# Nanobody Binders for a DUF971 Domain: A Residue-by-Residue Workshop

The target is a DUF971 domain-containing protein from an Acidobacteriota bacterium. The binder is a nanobody, a single antibody domain of 121 residues. Everything below, structures and outcomes alike, is computed by a structure prediction model; nothing has been tested at the bench.

Target sequence: MTESYDRQAPETLALTGDNHVLQINWDDAHVSRHRLDALRAECPCAHCQGHSPEQSLNLTPAQFAGIQLTDMAVVGRYAYNLVFSDGHNTGIYTLKILYELPNSA

Starting nanobody sequence: QVQLQESGGGLVQAGGSLRLSCAASGRTFSISSMGWFRQAPGKEREFVAAIRSRGGYTNYADSVKGRFTISRDNAKNTVYLQMNSLKPEDTAVYYCAALARDYDGTYKHYWGQGTQVTVSS

Structure prediction before any mutation:
């Protein structure tokens, strides 16, 4: 697994952009804005990444137009499980992934 | 807004047991996760255990696996932490935490005020 991000949970995780953007307000005043279709396309689970990075499923946000977040739950100190409206629930998004991923909104 | 109230802390001898409770109240659309963190003096707050509302999935810090058990009564919005085989290094303020979704779909972390657990050798 990637290195864990050594920070506390973010202050808030808000659905903005008419429920299409996850905005994360971090404890160091950094703000992340991730479109949900982009987060779904970037899902780190083994299925979505294929067998290797060179052989990934090559998912794009356009394939997930209109996708919604239906649940979010804590996994340990360093991650969230994000559950999407297409039923996909296998992604574990670490704080590091969410913090470092470039804004898409 | 969600309010979290911990109870059940106290002083206990090493090898002993305590059961912490945390009751959630207030208006929210749903509580998706509840759990426990702890903070010893001079240390960073650390994760202890969490339980998901849907499916009852649990996870634990390695330092407490096999000794602590988290459970939830969904009807009462209450989470419990059974702490067995307590060690002096378990001494800390234990904070209940929740991740809750409000009616506009926003998720927020909520924290209790903490309950002291002291394990004497």
């Amino acid at each position: 697994m990637t290195e864990s991000y050594d920070r506390q949970a973010p202050e808030t995780l808000a659905l903005t952009g008419d429920n299409h953007v996850l905005q994360i307000n971090w404890d160091d005043a950094h703000v992340s804005r991730h479109r949900l279709d982009a987060l779904r396309a970037e899902c780190p689970c083994a299925h979505c990444q294929g067998h290797s990075p060179e052989q990934s499923l090559n998912l794009t946000p356009a394939q997930f137009a209109g996708i919604q977040l239906t649940d979010m739950a804590v996994v340990g100190r360093y991650a969230y499980n994000l559950v999407f409206s297409d039923g996909h629930n296998t992604g574990i998004y670490t704080l590091k992934i969410l913090y470092e991923l470039p804004n898409s909104a | 807004q969600v309010q979290l109230q911990e109870s059940g802390g106290g002083l206990v001898q090493a090898g002993g047991s305590l059961r912490l409770s945390c009751a959630a109240s207030g208006r929210t659309f749903s509580i998706s996760s509840m759990g426990w963190f702890r903070q010893a003096p001079g240390k960073e707050r650390e994760f202890v255990a969490a339980i998901r509302s849907r499916g009852g999935y649990t996870n634990y810090a390695d330092s407490v696996k096999g000794r602590f058990t988290i459970s939830r009564d969904n009807a009462k919005n209450t989470v419990y932490l059974q702490m067995n085989s307590l060690k002096p290094e378990d001494t800390a303020v234990y904070y209940c935490a929740a991740l809750a979704r409000d009616y506009d779909g926003t998720y927020k972390h909520y924290w209790g005020q903490g309950t002291q657990v002291t394990v004497s050798s």

Numbering runs sequentially along each chain, so nanobody positions may differ from standard antibody schemes.

In the predicted complex, the starting nanobody sits on target strands around Glu11–Leu15 and Thr70–Val75, with nearby loops. Binder CDR3 does much of the work: Leu99 rests on target Met72, Ala73, Val74 and Tyr80, Tyr107 pairs backbone to backbone with target Leu13, and His109 hydrogen-bonds to target Tyr80. From CDR2, binder Arg52 forms a salt bridge with target Asp71, and Asn59 bonds to the backbone of target Gly76. Ser32 and Ser33 in CDR1 reach the backbone of target Met72 and Val74. Framework Glu44 pairs with target Arg77, beside Phe47.

Each mutant below is compared with the template, meaning the best design so far.

## 1. Tyr107Trp + Lys108Arg

Is predicted binding to the target worse or better with Tyr107Trp + Lys108Arg? Both positions are in CDR3. In the template, Tyr107 lies against target Leu13 and Met72 as well as pairing with the Leu13 backbone, and Lys108 rests on target Thr12.

Result: Better, by prediction; both replacements join the template. Trp107 keeps its partners and adds target Leu15, while Arg108 stays on Thr12. The larger aromatic surface probably helps, but the two changes are not separated here.

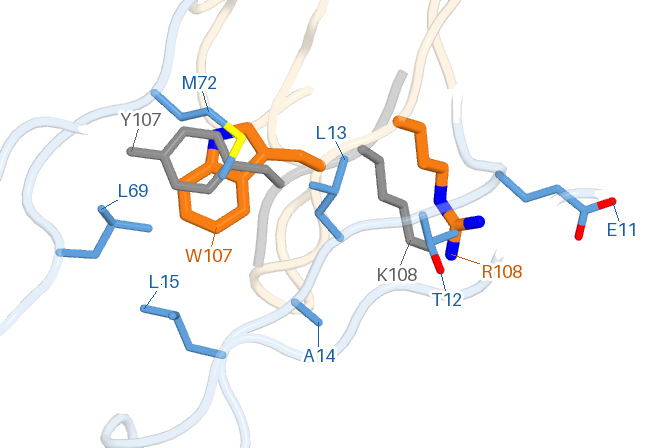
Close-up of Tyr107Trp + Lys108Arg near target residues Thr12, Leu13, Leu15 and Met72, with the old side chains gray, the new ones orange and the target blue. The close-ups each come from a single predicted structure, whose polar contacts are dashed; the description keeps to bonds found in a majority of the models.

## 2. Arg52Gly + Trp107Tyr

What's the effect of Arg52Gly + Trp107Tyr on predicted binding? In the template, CDR2 Arg52 bridges to target Asp71, bonds to target Asn81 and covers target Ala73. CDR3 Trp107 sits on target Leu13, Leu15 and Met72.

Result: Negative, in the model; the template stands. Gly52 only grazes Ala73, and Tyr107 gives up Leu15 while keeping its backbone pairing. Glycine has no side chain to replace arginine's charge, a likely part of the loss, though the pair cannot be divided.

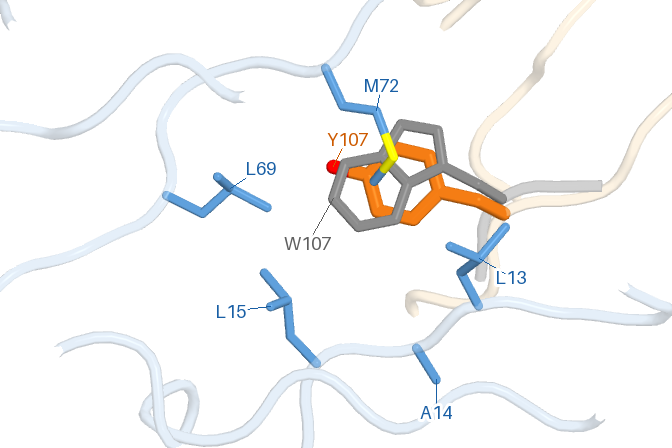
Close-up of Trp107Tyr near target residues Leu13, Leu15 and Met72.

## 3. Leu99Ile + Gly105Asp

Does Leu99Ile + Gly105Asp leave predicted binding intact? Both are CDR3 positions. Template Leu99 nestles against target Met72, Val74 and Tyr80; Gly105 lightly meets target Leu13 and Ala14.

Result: No, it is expected to impair binding severely, and the template is kept. Yet Ile99 holds the same three neighbors, and Asp105 gains a backbone pairing with target Leu15. Binder Phe47 does lose target Arg77, but the contacts do not explain so large a drop.

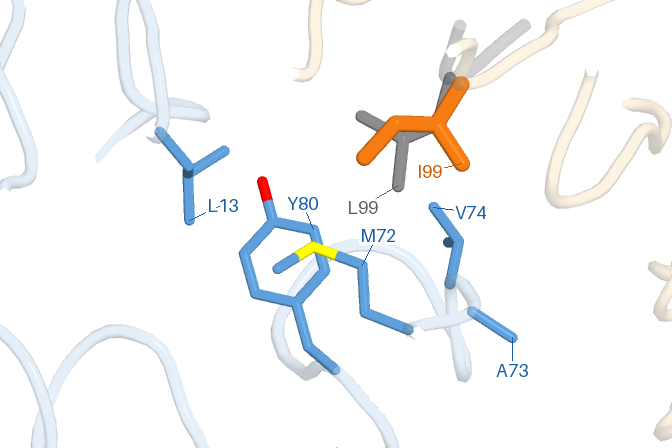
Close-up of Leu99Ile near target residues Met72, Val74 and Tyr80.

## 4. Ser32Asn + Arg101Thr

Is predicted binding to the target worse or better with Ser32Asn + Arg101Thr? CDR1 Ser32 makes slight contact with target Asp71 and Met72 in the template, and CDR3 Arg101 just reaches target Leu15.

Result: Far worse, according to the model; neither replacement is kept. Asn32 touches its neighbors as lightly as serine did, while Thr101 loses steady contact with the target. The shorter threonine may simply not reach, but which change does the harm remains open here.

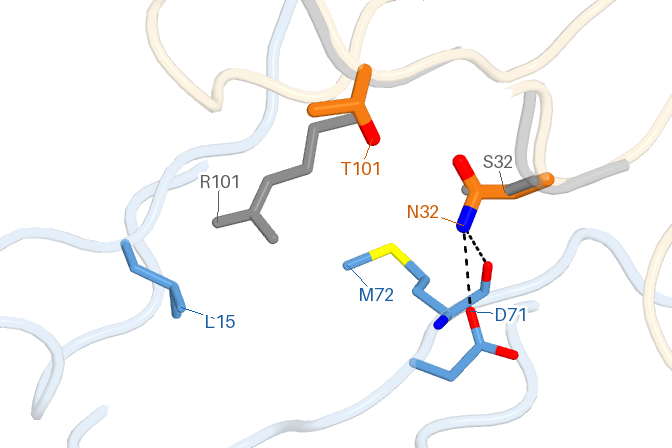
Close-up of Ser32Asn + Arg101Thr near target residues Leu15, Asp71 and Met72.

## 5. Ser32Asn

What's the effect of Ser32Asn on predicted binding? This is the CDR1 half of the previous pair, alone. Template Ser32 has only light contact with target Asp71 and Met72.

Result: Positive, as modelled, and Asn32 enters the template. It now hydrogen-bonds to target Asp71 and to the backbone of target Met72. Asparagine's larger, polar and uncharged side chain plausibly suits an acidic neighbor. The comparison also points to Arg101Thr as the source of the previous mutant's trouble.

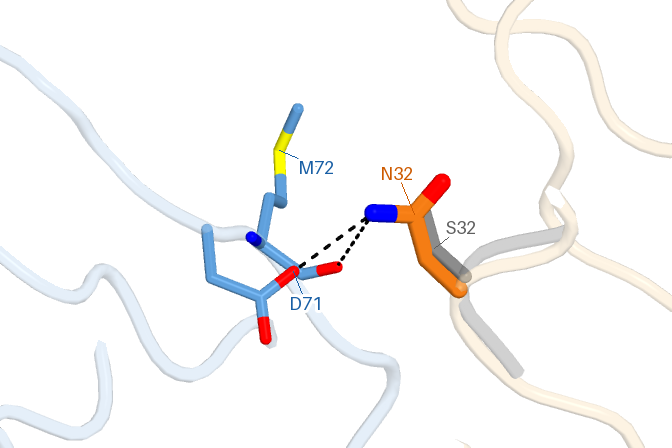
Close-up of Ser32Asn near target residues Asp71 and Met72.

## 6. Gly105Phe

Does Gly105Phe leave predicted binding intact? CDR3 Gly105 has slight contact with target Leu13 and Ala14 in the template.

Result: No, the prediction is for weaker binding, and glycine stays. Phe105 finds no lasting contact with the target, and binder Ser33 no longer rests on target Val74. A bulky, greasy ring with nothing to cover is a likely liability.

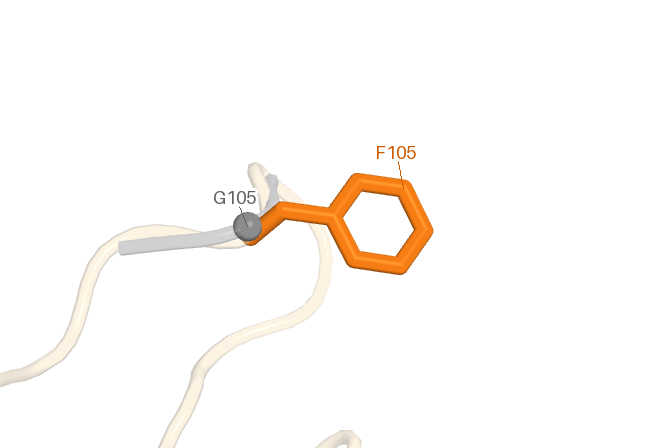
Close-up of Gly105Phe, with no target residue close enough to be drawn.

## 7. Arg54His + Arg108Lys

Is predicted binding to the target worse or better with Arg54His + Arg108Lys? In the template, CDR2 Arg54 brushes target Thr70 and Asp71, and CDR3 Arg108 brushes target Glu11 and Thr12.

Result: Worse, on the computed ranking; the template is unchanged. His54 keeps only a light touch on Asp71, whereas Lys108 settles more firmly on Thr12. Binder Asn32 also loses its bond to the Met72 backbone. Weaker positive charge at position 54 may matter, but the two effects are not isolated.

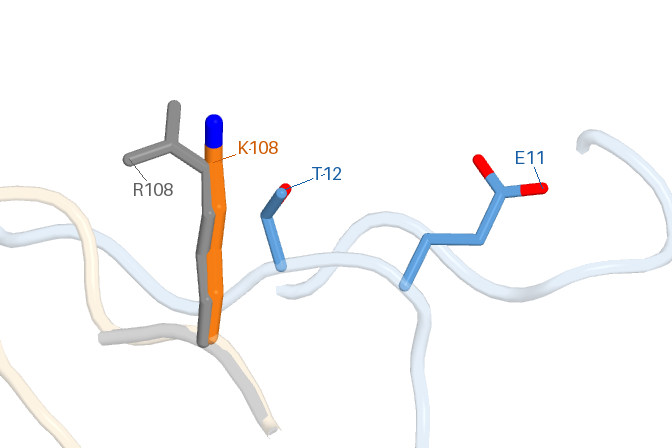
Close-up of Arg108Lys near target residues Glu11 and Thr12.

## 8. Thr106Gln

What's the effect of Thr106Gln on predicted binding? CDR3 Thr106 lies against target Thr12 in the template.

Result: Negative, in the prediction, so threonine remains. Gln106 stays on target Thr12 and even adds a hydrogen bond to it, while binder Arg54 gains one to the backbone of target Thr70. The contacts do not account for the loss; an extra hydrogen bond is no guarantee of a better predicted binder.

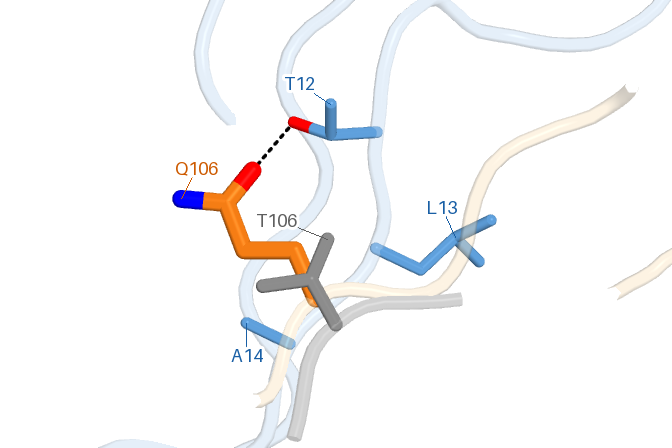
Close-up of Thr106Gln near target residues Thr12, Leu13 and Ala14.

## 9. Arg108Pro

Does Arg108Pro leave predicted binding intact? Template Arg108, in CDR3, touches target Glu11 and Thr12 lightly.

Result: No, the model expects a large loss, and arginine is retained. The placement of the proline mutant is itself uncertain, so its contacts cannot be read. Proline removes the positive charge and stiffens the chain, either of which could disturb this loop.

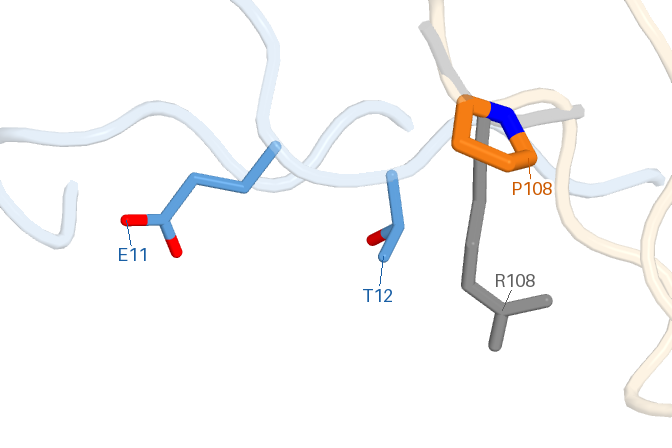
Close-up of Arg108Pro near target residues Glu11 and Thr12.

## 10. Asn59Met + Gly105Asn

Is predicted binding to the target worse or better with Asn59Met + Gly105Asn? CDR2 Asn59 hydrogen-bonds to the backbone of target Gly76 in the template; CDR3 Gly105 has slight contact with target Leu13 and Ala14.

Result: Neither; the prediction is about the same, and the template stays. Met59 swaps the hydrogen bond for contact with target Val75 and Gly76. Asn105 gains a backbone pairing with target Leu15 and a hydrogen bond to target Asn19. A gain and a loss may be cancelling, but this pair alone cannot show it.

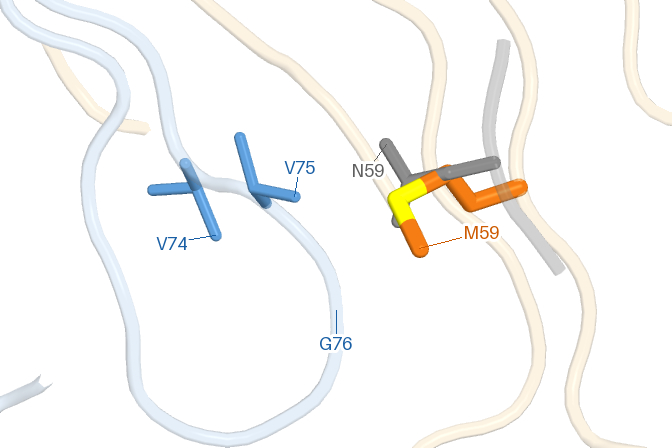
Close-up of Asn59Met near target residues Val74, Val75 and Gly76.

## 11. Arg52Leu

What's the effect of Arg52Leu on predicted binding? Template Arg52, in CDR2, bridges to target Asp71, bonds to target Asn81 and covers target Ala73.

Result: Strongly negative, by prediction; arginine stays. Leu52 still covers Ala73 but loses both polar partners, and binder Asn59 drops its bond to the Gly76 backbone. Leucine can offer grease but not charge, which probably explains much of the fall.

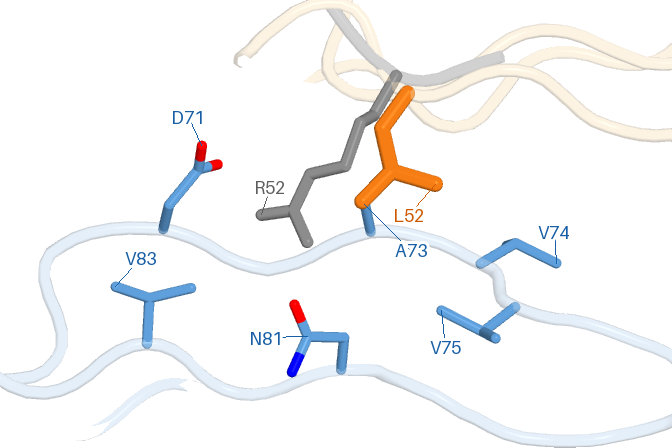
Close-up of Arg52Leu near target residues Asp71, Ala73 and Asn81.

## 12. Ser33Asp

Does Ser33Asp leave predicted binding intact? CDR1 Ser33 rests on target Val74 and hydrogen-bonds to its backbone in the template.

Result: No, it is predicted to impair binding badly, and serine is kept. Asp33 retains that bond and also meets target Ala73, but binder Arg52 loses its salt bridge with target Asp71. A new negative charge is probably unwelcome in a region where the target is already acidic.

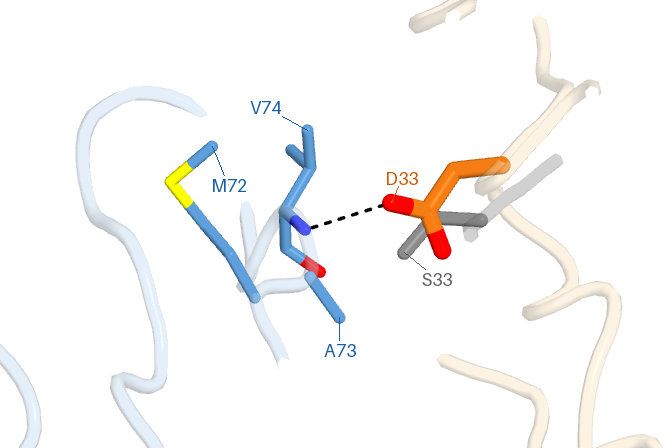
Close-up of Ser33Asp near target residues Met72, Ala73 and Val74.

## 13. Arg101Ile

Is predicted binding to the target worse or better with Arg101Ile? CDR3 Arg101 makes only marginal contact with target Leu15 in the template.

Result: Far worse, in the model's estimate; the template keeps arginine. Ile101 has no steady contact with the target, and binder Ser33 moves off target Val74. The old contact was so slight that its loss does not explain the size of the drop.

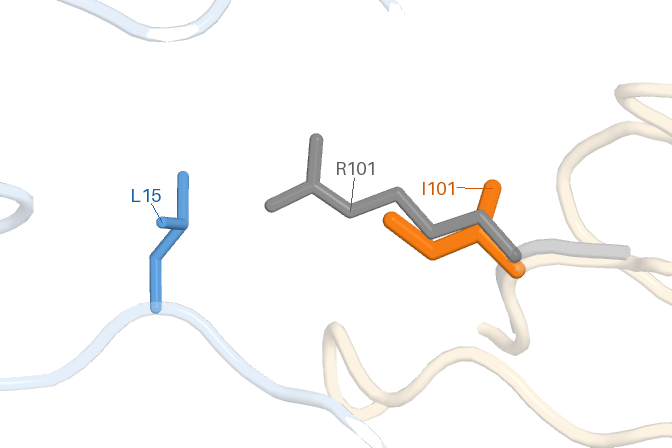
Close-up of Arg101Ile near target residue Leu15.

## 14. Asn32Asp + Ser33Gly

What's the effect of Asn32Asp + Ser33Gly on predicted binding? In the template's CDR1, Asn32 bonds to target Asp71 and the Met72 backbone, while Ser33 bonds to the Val74 backbone.

Result: Strongly negative, as computed; neither replacement is carried forward. Asp32 places a negative charge near target Asp71, and Gly33 has no steady contact. Binder Glu44 also loses its salt bridge with target Arg77. Charge repulsion is a likely contributor, though the pair shares the blame.

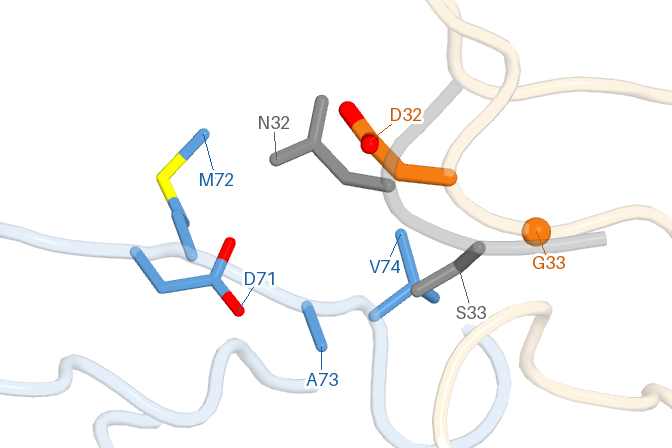
Close-up of Asn32Asp + Ser33Gly near target residues Asp71, Met72 and Val74.

## 15. Arg52Trp + Leu99Arg

Does Arg52Trp + Leu99Arg leave predicted binding intact? Template Arg52 engages target Asp71, Ala73 and Asn81, and Leu99 covers target Met72, Ala73, Val74 and Tyr80.

Result: No, a severe loss is predicted, and the template stands. The model cannot place this mutant reliably, so no new contacts can be trusted. Putting a charge where leucine met a largely nonpolar patch is a plausible problem, but the changes are not separated.

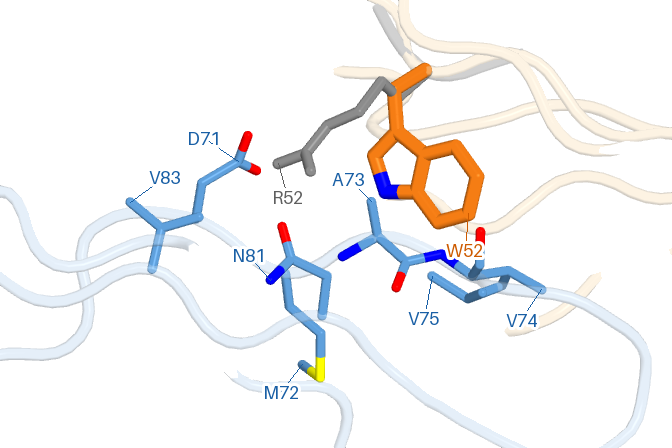
Close-up of Arg52Trp near target residues Asp71, Ala73 and Asn81, with the mutant laid onto the earlier design's pose.

## 16. Gly105Asn

Is predicted binding to the target worse or better with Gly105Asn? This is the CDR3 half of an earlier pair, alone. Gly105 has slight contact with target Leu13 and Ala14.

Result: Better, by prediction, and Asn105 joins the template. It pairs backbone to backbone with target Leu15 and hydrogen-bonds to target Asn19, despite the loss of binder Asn32's bond to the Met72 backbone. A small polar side chain seems to suit this spot. By comparison, Asn59Met probably offset this gain in the earlier pair.

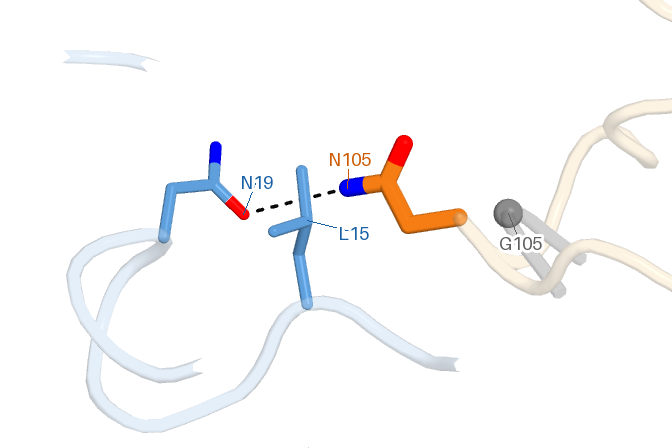
Close-up of Gly105Asn near target residues Leu15 and Asn19.

## 17. Trp107Phe

What's the effect of Trp107Phe on predicted binding? CDR3 Trp107 covers target Leu13, Leu15, Leu69 and Met72, and pairs with the Leu13 backbone.

Result: Neutral, in the prediction; tryptophan stays. Phe107 keeps the backbone pairing and every neighbor except Leu69. An aromatic, nonpolar ring appears to be enough for most of this contact.

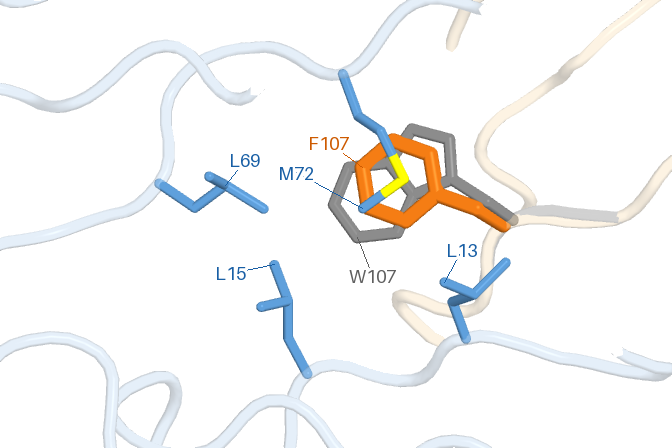
Close-up of Trp107Phe near target residues Leu13, Leu15, Leu69 and Met72.

## The final design

The best design carries Ser32Asn, Gly105Asn, Tyr107Trp and Lys108Arg, and is predicted to bind far better than the starting nanobody.

Final nanobody sequence: QVQLQESGGGLVQAGGSLRLSCAASGRTFSINSMGWFRQAPGKEREFVAAIRSRGGYTNYADSVKGRFTISRDNAKNTVYLQMNSLKPEDTAVYYCAALARDYDNTWRHYWGQGTQVTVSS

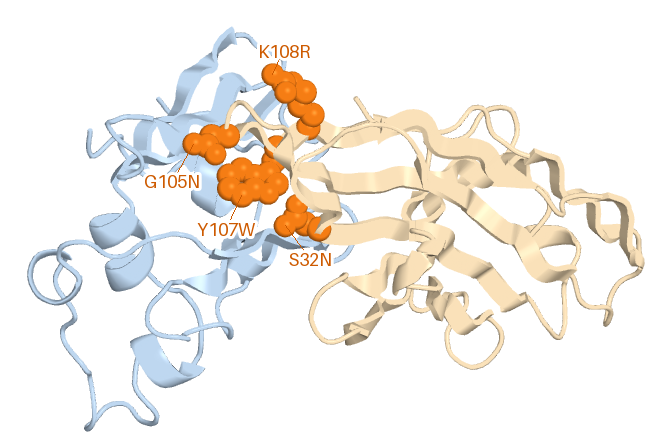
The whole final complex, target pale blue and binder pale orange, with the side chains that differ from the start as orange spheres.

## What this target wants from a binder

The predictions favor a binder that matches two features of the target: a nonpolar strip and the acidic Asp71 beside it.

For the strip, position 107 favors a large aromatic. Trp and Phe come out about equal, while Tyr looks weaker only in mutants that change something else too. Leu99 covers the strip's other side; Ile and Arg there both accompany poor predictions, but always with a second change.

Near Asp71, position 52 favors arginine, since leucine alone is costly. Position 32 favors neutral, polar Asn, and position 33 favors small Ser. Added negative charge in CDR1 is best avoided: Ser33Asp is harmful alone, and Asn32Asp appears in a poor pair.

At position 105, Asn is favored over Gly, and bulky Phe is disfavored. Thr106 is better left alone than exchanged for Gln, and Asn59 probably better kept than exchanged for Met. Arg101 should stay, though its contacts do not say why. At position 108, proline is to be avoided; arginine's edge over lysine is unproven, because those two were compared only alongside other changes. Glu44 and Phe47, which meet target Arg77, were never varied, so their importance is only inferred from the modelled contacts.